User: The target is a VVA0879 family protein from Ruthenibacterium lactatiformans: MKYKKIQTEQQWLNEGIAKYGAWIPNWRFKCPCCGRINTAEEFDKVGLDVEDASQFCIGNFKKKTGCNYATMRTISRHNEGCRLIRFDDGRRLAVFDFSD

The starting binder is a nanobody: QVQLVESGGGLVQAGDSLRLSCAASGRTFFIFAMAWFRQAPGKEREFVAAIKWYSDRTYYADSVRGRFTISKDNAKNTVNLRMNSLKSEDTAIYYCAAGGFNVRIDEYGSNDYPYWGQGTQVTVSS

Co-folded model of the target and the binder:
Amino acid sequence: MKYKKIQTEQQWLNEGIAKYGAWIPNWRFKCPCCGRINTAEEFDKVGLDVEDASQFCIGNFKKKTGCNYATMRTISRHNEGCRLIRFDDGRRLAVFDFSD
Amino acid sequence: QVQLVESGGGLVQAGDSLRLSCAASGRTFFIFAMAWFRQAPGKEREFVAAIKWYSDRTYYADSVRGRFTISKDNAKNTVNLRMNSLKSEDTAIYYCAAGGFNVRIDEYGSNDYPYWGQGTQVTVSS
């Protein structure tokens, strides 16, 4: 499988902080399937974890908005638009790319 | 990386209230959730309460729901546990724990929380 980027958690968080600051609700993620920019804040506003913005397009939770793509649900058809995050405990997580 | 220090434990009587606090230091922007666990003598450690760091979403074990309240102060990197209507069954060492990105809150244990404090004793006499 090919990912756009493979990073440690520290590398990924540092990149996000440099781009958006340390307040995670301000972060912006691009769905690789439909191209929608999903913000962590909009996930918080519908009662979801802000982290979910990195793994789910908002269309999983709102009608007529975005699509129903999710990185952890299916065989990874859109991995080249995603990043793989490696955690110190050995966990690996596919996440959406950052937006511009 | 992240250090957690609990405080506020002590000896109280049944029916009393107590407030625990946990201060986080180090690489605190790695924290995405904080939780309280407890362990009574001879028992397995059990989940008490958790809060997501970047939202107000909270989670409670059934045994404490309605009596305990978890809260946070993001600016001070602290989490608190207000414990009301304490019972002798609440006697335990209370541990603060912190979870990183994408931590899933559950009742099964510590595998989702890489950072732990040393604990603070709460003793409830009848």

Where does it sit?

Reply: Its CDR loops cover a largely helical site, where hydrophobic target residues such as Leu13, Ile24 and Phe87 lie near the acidic Glu9, Asp49, Glu51 and Asp52. Numbering is sequential along each chain, with no antibody scheme. Every structure and binding effect described here is computed rather than measured.

User: What happens in the first trial, Tyr54Asn + Arg57Asn in CDR2?

Reply: It underperforms the start by a wide margin in silico, with no reliable pose. Tyr54 normally rests on target Trp23, Ile24, Pro25 and Val50, while Arg57 pairs with target Asp49 and hydrogen-bonds to the backbone of Gly47 and Leu48. Asparagine offers neither ring nor charge, so either loss could matter.

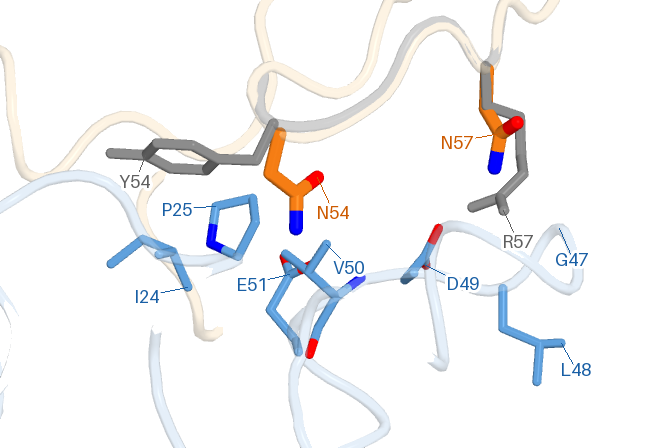
Tyr54Asn + Arg57Asn on the earlier pose near target Ile24 and Asp49, with old side chains gray, new ones orange and target residues blue. The close-ups each come from a single predicted structure, whose polar contacts are dashed; the description keeps to bonds found in a majority of the models.

User: And Arg27His + Tyr54Phe?

Reply: The pair performs about level in silico, so the start remains the working design. In CDR1, His27 gives up arginine's hydrogen bond to target Gln10. Phe54 keeps tyrosine's packing except on target Val50, suggesting that the ring matters more than the hydroxyl.

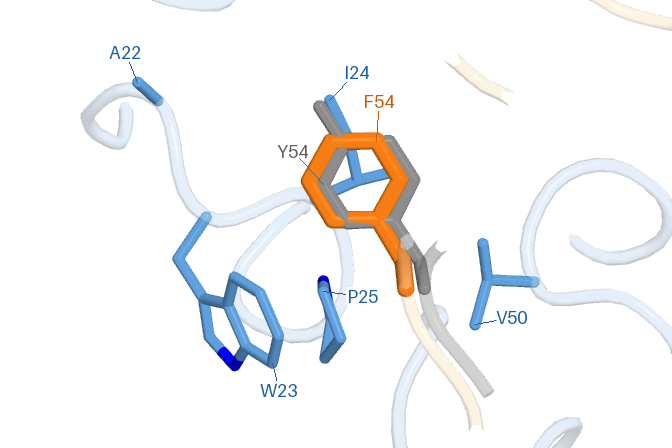
Tyr54Phe beside target Trp23, Ile24 and Pro25.

User: What about Ser55Arg + Phe101Asn?

Reply: This variant badly underperforms in silico and has no dependable pose. Ser55 in CDR2 only grazes target Asp44, but Phe101 in CDR3 sits against target Trp12, Glu51, Phe87 and Leu93. A small polar residue probably suits that mostly hydrophobic patch poorly, though Arg55 may share the blame.

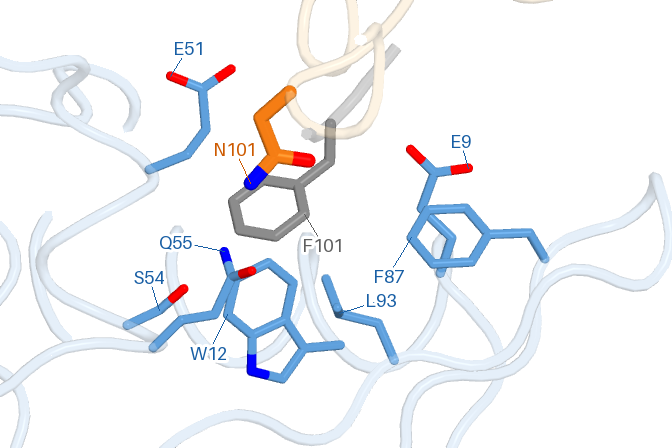
Phe101Asn on the earlier pose, near target Trp12, Phe87 and Leu93.

User: How does Ser55Arg + Arg104Gly fare?

Reply: It also heavily underperforms in silico, without a convincing placement. Glycine cannot make the salt bridges from Arg104 in CDR3 to target Asp49 and Asp52. Since Arg55 appears in both this trial and the previous one, its bulk is another suspect.

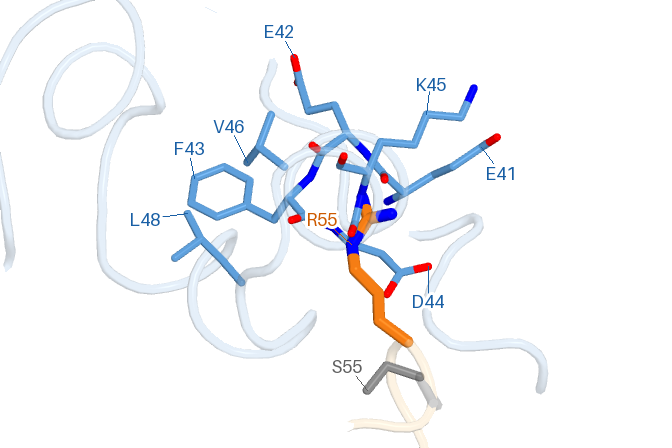
Ser55Arg on the earlier pose, near target Asp44 and Leu48.

User: And Phe101Ser + Asn102Met?

Reply: In silico it underperforms, and the pose shifts. Ser101 merely brushes the target where phenylalanine packed. Met102 trades asparagine's hydrogen bonds with target Gln55 and Glu51 for packing around target Trp12, Leu13 and Ile24, apparently too little compensation.

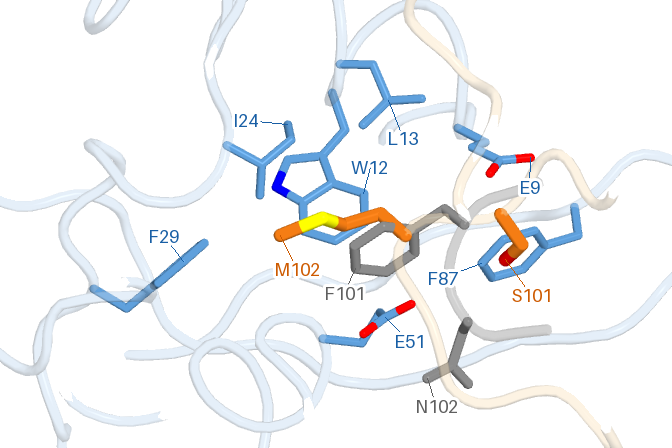
Phe101Ser + Asn102Met near target Trp12 and Glu51, with the old binder laid onto the new pose.

User: What does Thr28Ile + Asn102Leu do?

Reply: It underperforms sharply in silico, leaving the pose uncertain. Thr28 in CDR1 has no lasting target contact, so suspicion leans toward Leu102, which may crowd the polar spot by target Glu51 and Gln55. Neither mutation is tested alone.

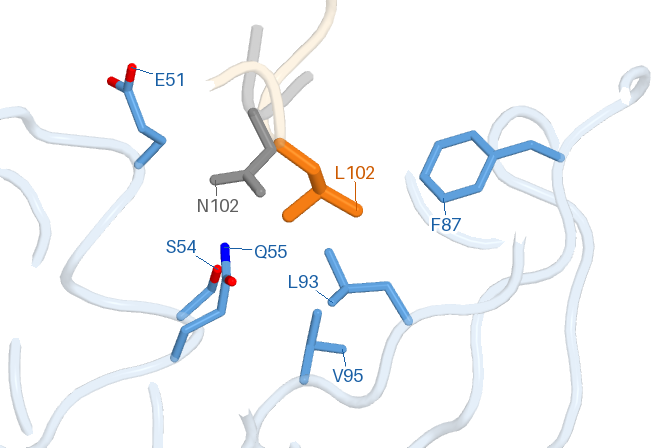
Asn102Leu near target Glu51, Gln55 and Leu93.

User: What about Phe29Tyr + Phe30Arg in CDR1?

Reply: The pair outperforms the start in silico and becomes the working design. Tyr29 keeps phenylalanine's contact with target Ile17, adds packing on Leu13 and Gln10, and hydrogen-bonds to Gln10. Arg30 replaces packing on target Glu9, Gln10 and Leu13 with a salt bridge to Glu9 and a hydrogen bond to Gln10. Polar groups seem to suit this helix face, even though binder Arg104 loses its bridge to target Asp52.

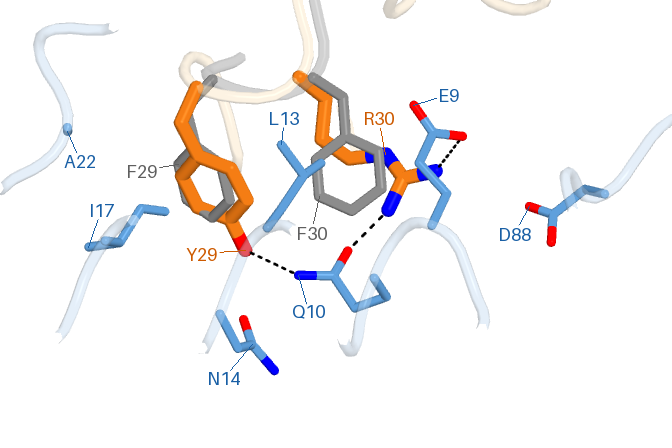
Phe29Tyr + Phe30Arg against target Glu9, Gln10, Leu13 and Ile17.

User: And Asp112Lys in CDR3?

Reply: It outperforms the working design in silico and is carried forward. Neither side chain touches the target steadily, so direct contacts do not explain this, though reversing the charge may suit an acidic site. Elsewhere, Phe101's backbone gains a hydrogen bond to target Arg91, while binder Phe32 and Arg57 each lose a contact.

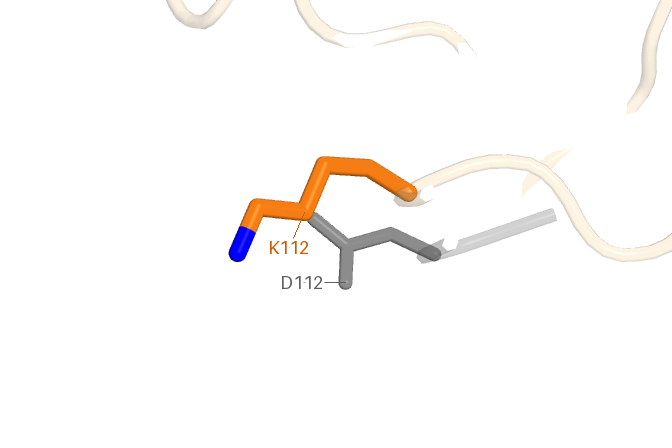
Asp112Lys, with no target residue close enough to draw.

User: How about Tyr29Leu + Phe101Gly?

Reply: This one underperforms severely in silico, and no trustworthy pose emerges. Leucine cannot supply Tyr29's hydrogen bond to target Gln10, and glycine removes the ring lying on target Trp12, Phe87 and Leu93. Either loss could be responsible.

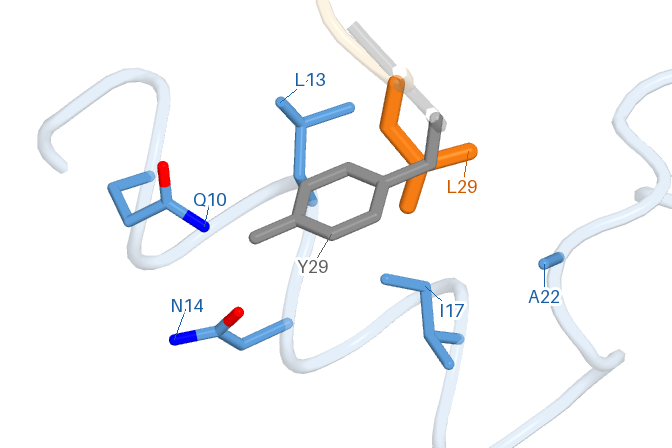
Tyr29Leu near target Gln10, Leu13 and Ile17.

User: And Tyr29Pro + Arg30Phe?

Reply: Together they underperform in silico. Pro29 touches only target Ala22, abandoning tyrosine's contacts. Phe30 packs against target Gln10 and Leu13 but forfeits arginine's salt bridges to Glu9 and Asp88. Both hydrogen bonds to Gln10 disappear, again suggesting that this face favors polar partners.

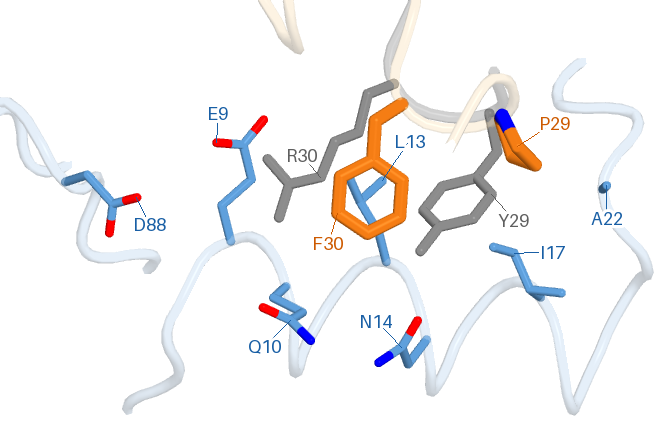
Tyr29Pro + Arg30Phe near target Glu9, Gln10 and Ala22.

User: What comes of Arg30Lys + Arg104Phe?

Reply: The variant underperforms in silico. Lys30 keeps the bridge to target Asp88 but loses Glu9, Gln10 and Leu13, perhaps because lysine cannot span as many partners. Arg104 has no steady contact in the working design, and Phe104 only skims target Asp49 and Asp52. Binder Lys52 also loses its bridge to target Glu51.

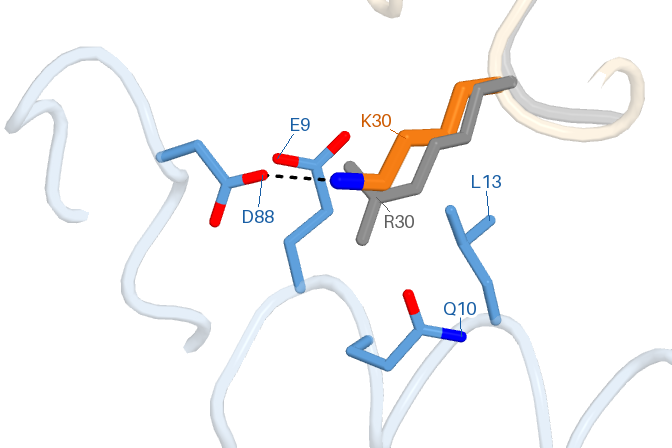
Arg30Lys near target Glu9, Gln10 and Asp88.

User: And Arg27Ser?

Reply: It roughly ties in silico, and the working design stays. Arg27 only just reaches target Gln10 here and serine makes no stable contact, so this position appears to contribute little.

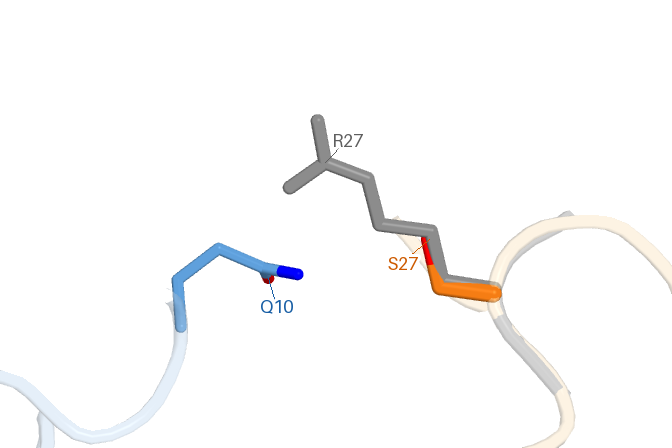
Arg27Ser near target Gln10.

User: What about Phe32Tyr + Tyr54Asp?

Reply: It underperforms by a large margin in silico, with no credible pose. Phe32 in CDR1 lies against target Ile24 and Glu51, where an added hydroxyl may not fit. Asp54 swaps a ring for negative charge at a hydrophobic patch near target acids, a plausible but unisolated cause.

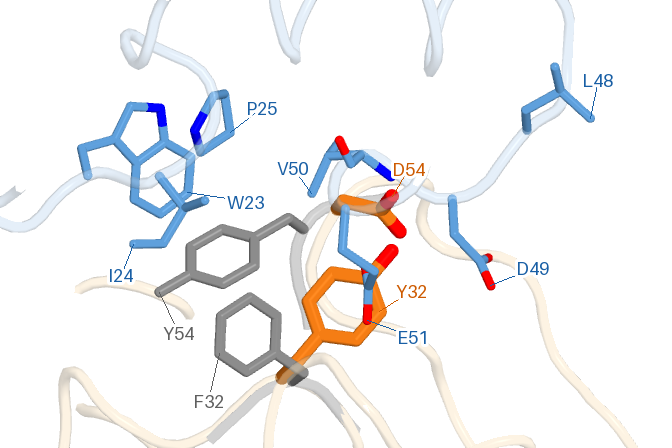
Phe32Tyr + Tyr54Asp on the earlier pose, near target Trp23, Ile24 and Glu51.

User: How does Ala33Val + Asn102Gly do?

Reply: It outperforms in silico and takes over as the working design. Position 33 in CDR1 has no steady target contact before or after. Gly102 gives up the hydrogen bond to target Gln55 but keeps its backbone bond to Glu51, and binder Arg57 regains packing on target Gly47. Glycine may ease the loop's fit, or valine may support the fold, but the contacts cannot settle which.

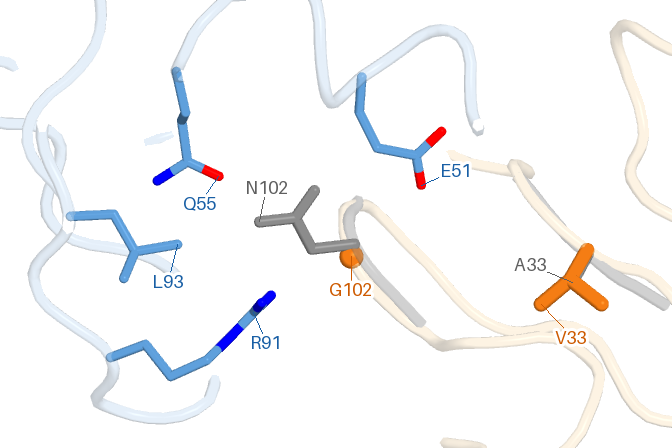
Ala33Val + Asn102Gly, with target Glu51, Gln55 and Leu93.

User: And Arg57Ser?

Reply: On its own, it greatly underperforms in silico. Serine loses arginine's salt bridge to target Asp49 and hardly reaches Gly47, and binder Lys52 loses its own Asp49 bridge too. Arg57 therefore seems to anchor a charged network around that aspartate.

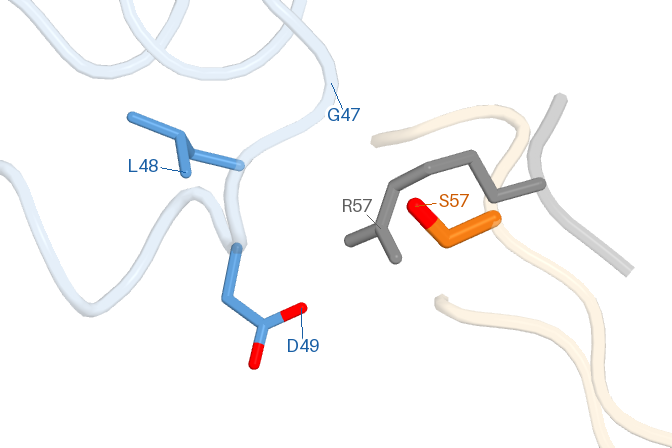
Arg57Ser near target Gly47, Leu48 and Asp49.

User: What about Trp53Arg + Ile105Val?

Reply: The combination underperforms in silico. Trp53 in CDR2 only brushes target Trp23, and Arg53 has no steady contact, nor does either residue at CDR3 position 105. The effect may be indirect, since binder Arg30 loses its bridge to target Asp88 and Phe32 shifts its packing.

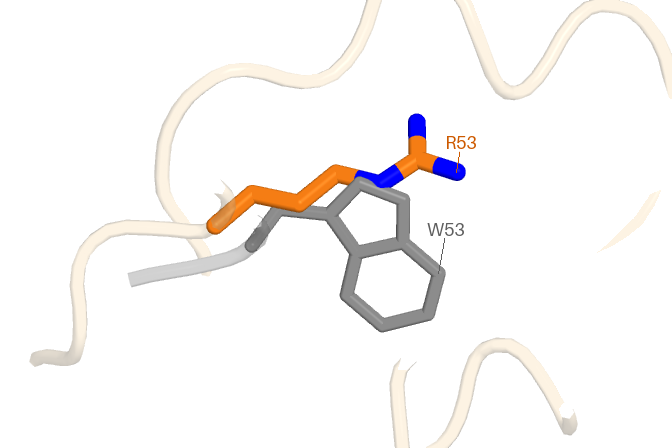
Trp53Arg, with no target residue close enough to draw.

User: Which design is best overall?

Reply: The one carrying Phe29Tyr + Phe30Arg + Ala33Val + Asn102Gly + Asp112Lys, which far outperforms the start in silico and has a confidently predicted interface: QVQLVESGGGLVQAGDSLRLSCAASGRTYRIFVMAWFRQAPGKEREFVAAIKWYSDRTYYADSVRGRFTISKDNAKNTVNLRMNSLKSEDTAIYYCAAGGFGVRIDEYGSNKYPYWGQGTQVTVSS

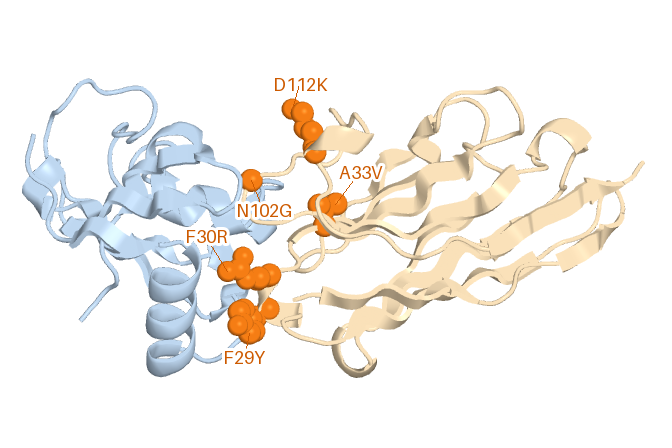
The final complex, target pale blue and binder pale orange, with side chains that differ from the start as orange spheres.

User: What does this target want from a binder?

Reply: The predictions favor aromatic rings on its hydrophobic patches and positive charges beside its acids. Binder Phe101 covers target Trp12, Phe87 and Leu93, Tyr or Phe at 54 covers Trp23, Ile24 and Pro25, and Phe32 sits between Ile24 and Glu51. Binder Arg57, the best-supported single requirement, joins Lys52 and Arg104 around target Asp49. Binder Tyr29 and Arg30 together suit the target helix bearing Glu9 and Gln10.

Lys112 is favored despite making no direct contact, as is Gly102 alongside Val33, while position 27 is tolerant. The predictions argue against shortening Arg57 and, less firmly because those mutations come in pairs, against small or polar replacements at 54 and 101, arginine at 55 and bulky hydrophobic side chains at 102.